# A nanobody against a Nonomuraea carrier domain

The surface this nanobody covers lies on a carrier domain-containing protein from Nonomuraea. It brings together the start of the target's first helix, the end of a later helix with its adjoining loop, and the C-terminal tail. All structures and binding outcomes here are computed predictions, not experimental measurements.

Target: MDELHEIVTSLIEKTLGMAAGELGPDTELNSAGLTSLRMVELLTELEERLSIEFPDEMIEPGTFRSARSLTDSVRRLVL

Starting nanobody: QVQLQESGGGLVQAGGSLRLSCAGSGRLFDAAELAWFRQAPGKEREFVSSIFSPGDLTVYRDSVKGRFTIARDNAANAVYLQMNSLKPEDTAVYYCAAKYRGESSGYWGQGTQVTVSS

Structure prediction before any mutation:
Amino acid sequence: MDELHEIVTSLIEKTLGMAAGELGPDTELNSAGLTSLRMVELLTELEERLSIEFPDEMIEPGTFRSARSLTDSVRRLVL
Amino acid sequence: QVQLQESGGGLVQAGGSLRLSCAGSGRLFDAAELAWFRQAPGKEREFVSSIFSPGDLTVYRDSVKGRFTIARDNAANAVYLQMNSLKPEDTAVYYCAAKYRGESSGYWGQGTQVTVSS
């Protein structure tokens, strides 16, 4: 696993109040408590930490389905 | 336009160390991301490491974590890759890259050859 996935997973865990290592890569984030407010907080933190901007079309349910799907989207916004 | 130039490649025995440098014609400290990639013959270019601005968050490919260190030097307008405990599988052309906030594509250097002999 590359370190980017670990970083994204850690930020999701922080946003959802989960313990480190608790979130699986395919766990549905809605089921784990990713509300609309928490999604905005997570997006903001990702954009600040990685100096990226999510395009509006990428802000959709598929992107935030799991740690894996979010990491895949972040990977498209970095080198 | 940003132009990047790598240096510091060469031939080294397994277990040895090399330090790569990347100099830019533009201000590298303004880049959102500075990165190293590598490409071995017959393989696709692969990610090695990145450093993000501000905060200097670093990310590494799993196979190099603990052996390689990316660092930026804003005063020198440069980014480095310190490579320790080199293995033959690290043999590749190493590329420096920079991506600026708001841009969809990055800038890439011409590459420097690193060869690790057994």

Residues are numbered sequentially along each chain, not by an antibody scheme. Each step mutates the best design so far, called the parent.

## Step 1: Glu33Phe

Q: What does Glu33Phe do in the binder's CDR1?

A: It is strongly disfavored by the calculation. Glu33 rests against target Val78 and Leu79 and hydrogen-bonds to the Leu79 backbone. Phenylalanine cannot make that bond, and no reliable pose emerges.

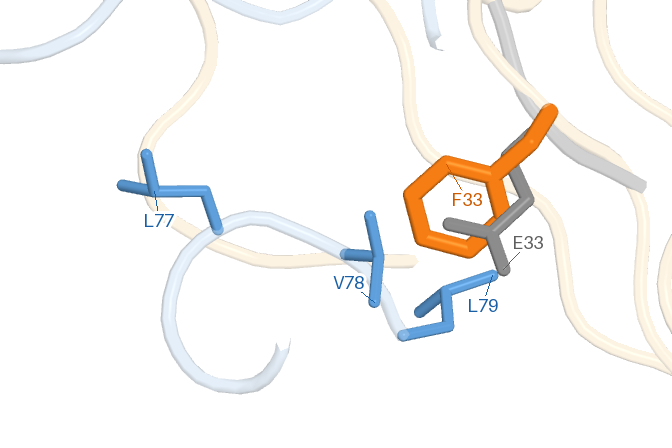
Glu33Phe overlaid on the parent's pose, with the old side chain gray, the new one orange, and target Leu77, Val78 and Leu79 blue. The close-ups each come from a single predicted structure, whose polar contacts are dashed; the text follows the consensus of the predictions, so the two can differ.

## Step 2: Phe52Gly

Q: How does Phe52Gly fare in CDR2?

A: It is predicted to bind far worse. The binder's ring lies against target Leu50 and Val78. Glycine probably leaves this hydrophobic patch uncovered, and the docking becomes uncertain.

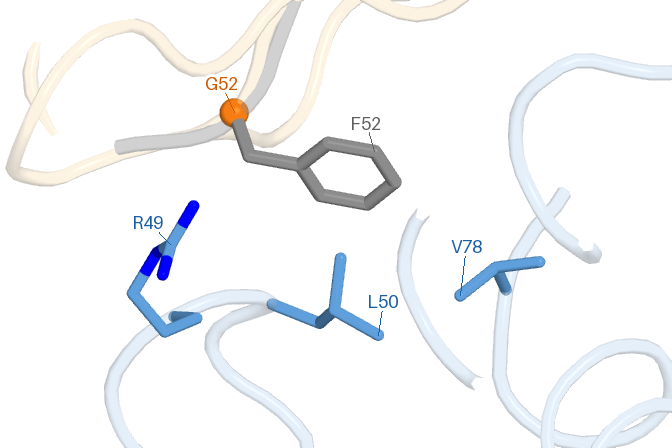
Phe52Gly on the parent's pose, near target Arg49, Leu50 and Val78.

## Step 3: Thr58His

Q: What follows from Thr58His in CDR2?

A: The calculation is essentially indifferent. Threonine only grazes target Glu3 and Ile7, and histidine finds no lasting partner, so little seems at stake. The parent stays.

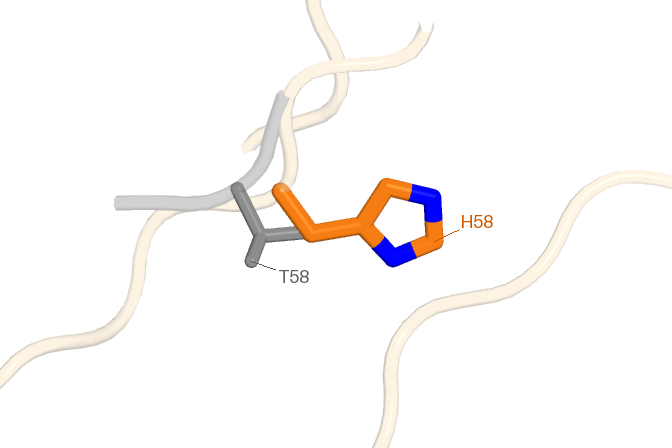
Thr58His, with no target residue close enough to draw.

## Step 4: Leu57Ile

Q: And Leu57Ile, next door?

A: Predicted binding is about the same, so the parent stays. Leucine contacts target Ile7, whereas its isomer leans on target Arg49, perhaps an even trade. Binder Asp62 also comes near the like-charged target Asp2.

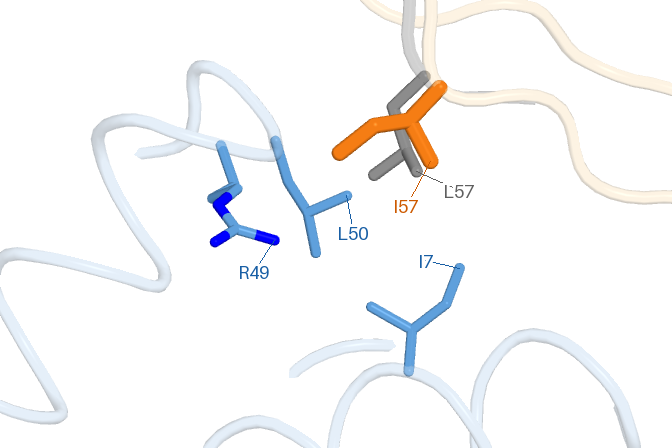
Leu57Ile beside target Ile7, Arg49 and Leu50.

## Step 5: Gly55Asp

Q: What happens with Gly55Asp in CDR2?

A: It is favored by the calculation and carried forward. Glycine has no stable contact, while aspartate brushes target Arg49. Opposite charges may help, though no salt bridge appears.

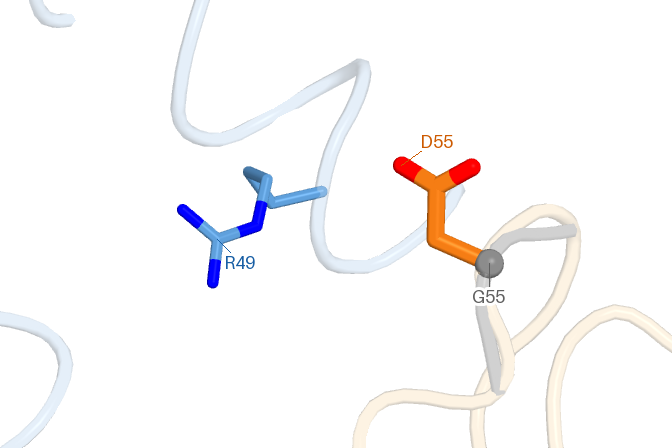
Gly55Asp near target Arg49.

## Step 6: Leu57Val and Ala97Leu

Q: How do Leu57Val in CDR2 and Ala97Leu in CDR3 do together?

A: The pair is computed to be very unfavorable, with no dependable pose. In the parent, Leu57 meets target Ile7 and Ala97 just reaches target Leu79. Valine may fall short or leucine may crowd the tail; we cannot separate the two.

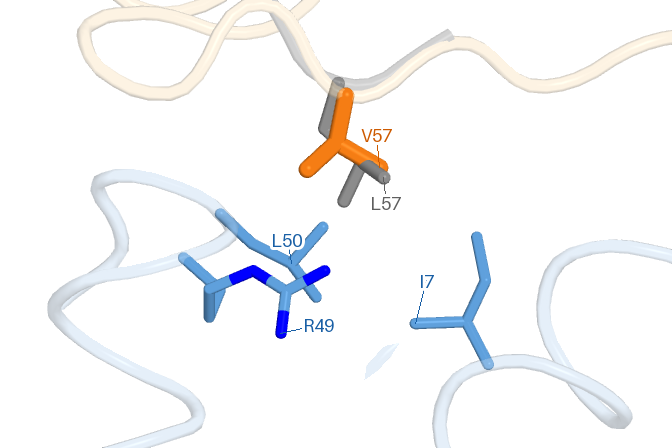
Leu57Val on the parent's pose, with target Ile7, Arg49 and Leu50.

## Step 7: Ala32Phe and Val59Tyr

Q: What comes of Ala32Phe in CDR1 with Val59Tyr in CDR2?

A: The variant is predicted to bind much worse. Ala32 sits against target Ser51, and Val59 against target Met1 and Glu3. With both rings added, the binder cannot be placed reliably. Either might be too bulky.

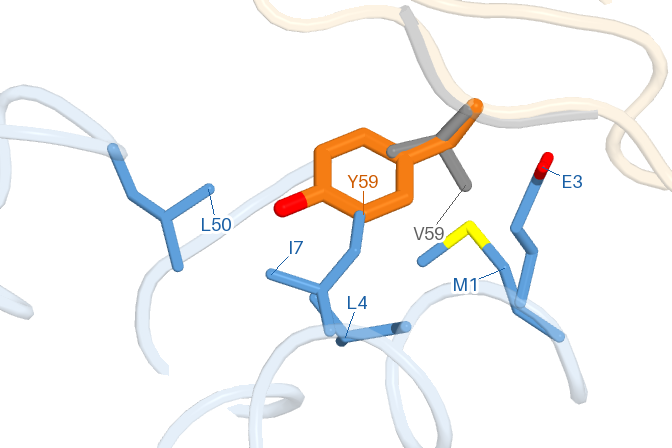
Val59Tyr on the parent's pose, facing target Met1, Glu3, Leu4, Ile7 and Leu50.

## Step 8: Gly106Leu

Q: What is the effect of Gly106Leu in CDR3?

A: The calculation disfavors it. Glycine skims target Leu79; leucine presses against it, and binder Ala35 joins in. The added contact does not explain the loss, which may reflect the loop's need for glycine's flexibility.

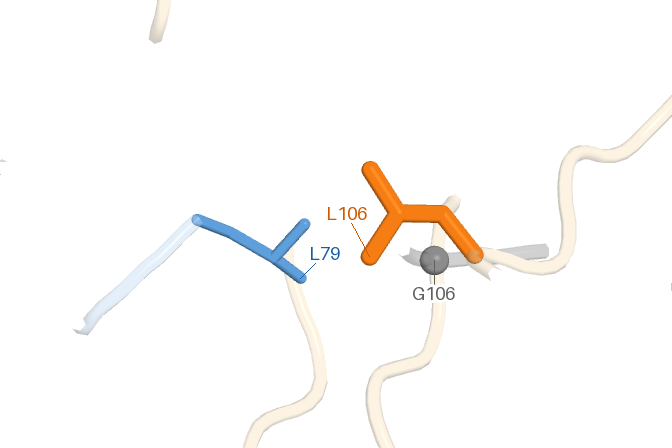
Gly106Leu beside target Leu79.

## Step 9: Ser53Ala and Val59Met

Q: Where do Ser53Ala and Val59Met, both in CDR2, take us?

A: To a design predicted to bind better, our new parent. Binder position 53 loses its side-chain hydrogen bond to target Ser51 but keeps the backbone one. Met59 retains valine's contacts with target Met1 and Glu3 and adds Leu4 and Ile7, while binder Ala97 settles against target Leu79. Methionine's flexible, hydrophobic reach is a plausible cause, but neither mutation is tested alone.

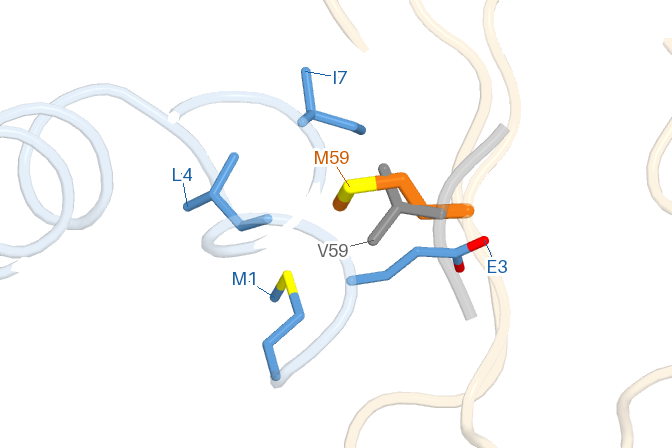
Val59Met with target Met1, Glu3, Leu4 and Ile7.

## Step 10: Ala32Gly

Q: What does Ala32Gly do in CDR1?

A: It is computed to be favorable and is kept. Alanine rests on target Ser51, while glycine hardly reaches it. Less contact is no explanation in itself, but the loop may gain room or freedom, which would also fit the result with Phe32.

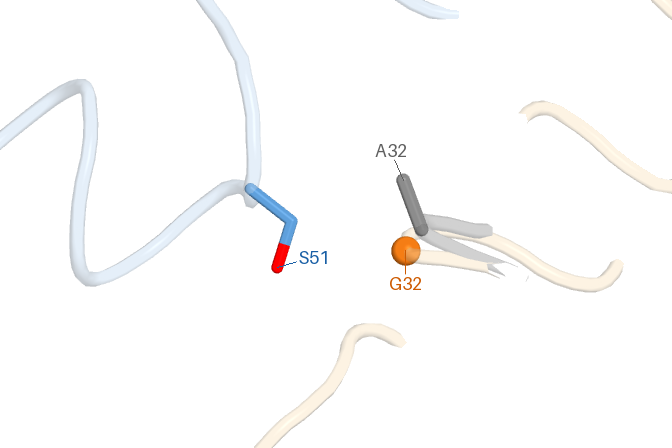
Ala32Gly next to target Ser51.

## Step 11: Glu33Val and Phe52Met

Q: What about Glu33Val in CDR1 with Phe52Met in CDR2?

A: The calculation heavily disfavors the pair and finds no convincing pose. Valine cannot replace Glu33's hydrogen bond to target Leu79, and methionine may cover target Leu50 and Val78 less well than a ring. Either could be responsible.

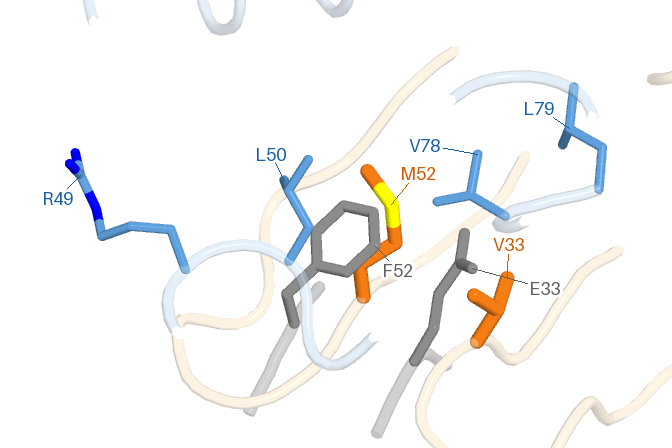
Phe52Met and Glu33Val, with target Arg49, Leu50, Val78 and Leu79.

## Step 12: Ala53Arg

Q: How does Ala53Arg fare in CDR2?

A: It is computed to be roughly neutral and is not adopted. Both residues bond to target Ser51 through their backbone, which presumably makes the side chain secondary.

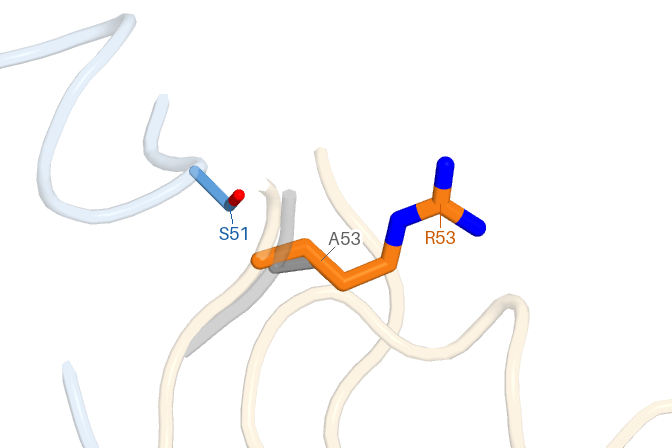
Ala53Arg beside target Ser51.

## Step 13: Ala31Phe and Ala53Arg

Q: What if Ala31Phe in CDR1 accompanies Ala53Arg?

A: This variant is predicted to bind better and becomes the parent. Arg53 keeps the backbone bond to target Ser51, and neither residue at binder position 31 holds a contact. Binder Lys99 gains target Val78, while Ala97 eases off target Leu79. Since Ala53Arg alone is neutral, the gain points to Phe31 or the combination, perhaps through loop shape.

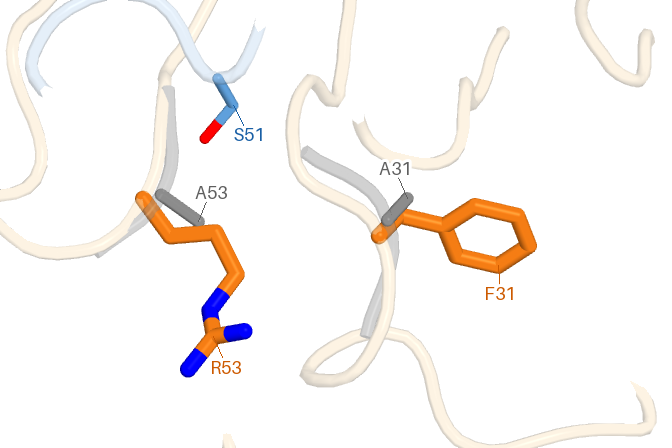
Ala53Arg and Ala31Phe, with target Ser51.

## Step 14: Ala98Ile

Q: What follows from Ala98Ile in CDR3?

A: Predicted binding is far worse, and the pose becomes unreliable. Alanine only grazes target Leu79, so lost contact explains little. A larger, branched side chain may distort the base of the loop.

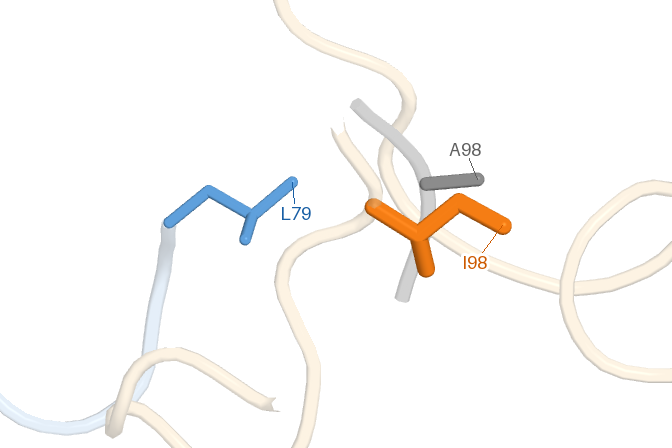
Ala98Ile on the parent's pose, near target Leu79.

## Step 15: Thr58Asp and Arg101Asp

Q: How do Thr58Asp in CDR2 and Arg101Asp in CDR3 fare?

A: Together they are computed to be highly unfavorable, leaving no trustworthy pose. Arg101 hydrogen-bonds to the backbone of target Glu47, lies against Ser51 and forms a salt bridge with Glu53. Thr58 merely brushes target Glu3. Reversing arginine's charge is the likelier cause, though both aspartates could face repulsion.

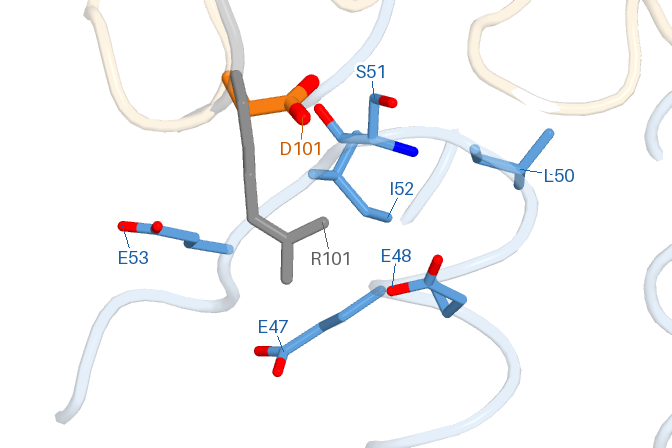
Arg101Asp on the parent's pose, near target Glu47, Glu48, Ser51 and Glu53.

## Step 16: Glu33Trp

Q: What does Glu33Trp do in CDR1?

A: It is strongly disfavored by the calculation, with no clear docking. In the parent, Glu33 still contacts target Val78 and Leu79. Tryptophan, like phenylalanine and valine, lacks the carboxylate, suggesting that the hydrogen bond to Leu79 matters more than hydrophobic surface.

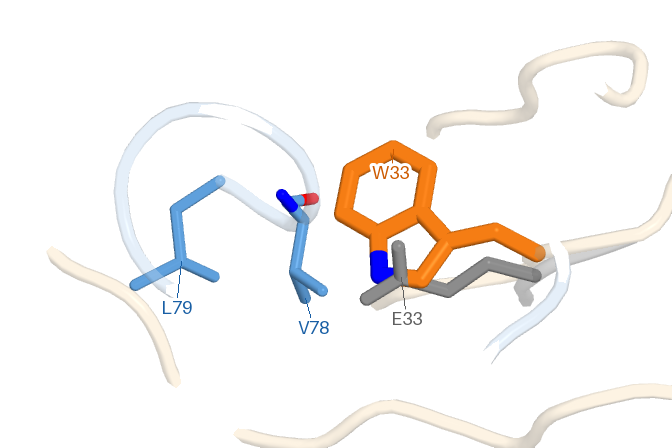
Glu33Trp with target Val78 and Leu79.

## The resulting design

The best design comes from step 13 and carries Ala31Phe, Ala32Gly, Ser53Arg, Gly55Asp and Val59Met. It is predicted to bind far better than the start, with a confidently modelled interface.

Its sequence: QVQLQESGGGLVQAGGSLRLSCAGSGRLFDFGELAWFRQAPGKEREFVSSIFRPDDLTMYRDSVKGRFTIARDNAANAVYLQMNSLKPEDTAVYYCAAKYRGESSGYWGQGTQVTVSS

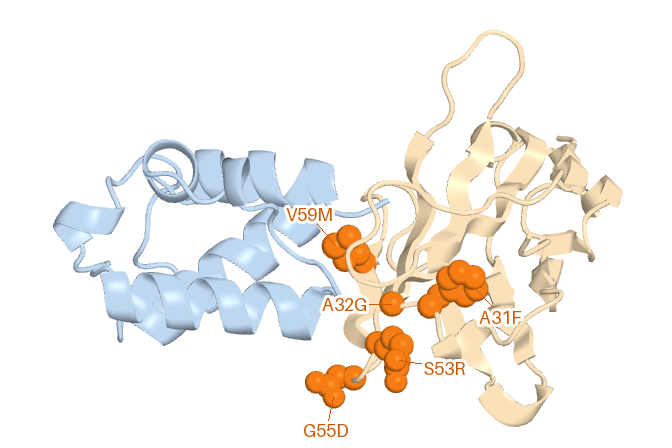
The whole final complex, with the target pale blue, the binder pale orange and the changed side chains as orange spheres.

## What this target wants

At the target's tail, the predictions favor binder Glu33 bonding to Leu79, supported by Phe37 and Lys99, and the ring of Phe52 over Leu50 and Val78. Along the target's first helix, they favor hydrophobic side chains such as Leu57 and Met59, with Lys65 pairing with Glu3. Around the target's middle loop, the favored design has Arg101 facing Glu53, a backbone bond from position 53 to Ser51, and Asp55, which may complement Arg49. In CDR1, it has glycine at 32 and phenylalanine at 31.

The predictions argue against hydrophobic replacements for binder Glu33, removing the ring at 52, and bulk at 98 or 106. Less certainly, because these come in pairs, they disfavor rings at 32 or 59, valine at 57, leucine at 97, and aspartate at 58 or 101.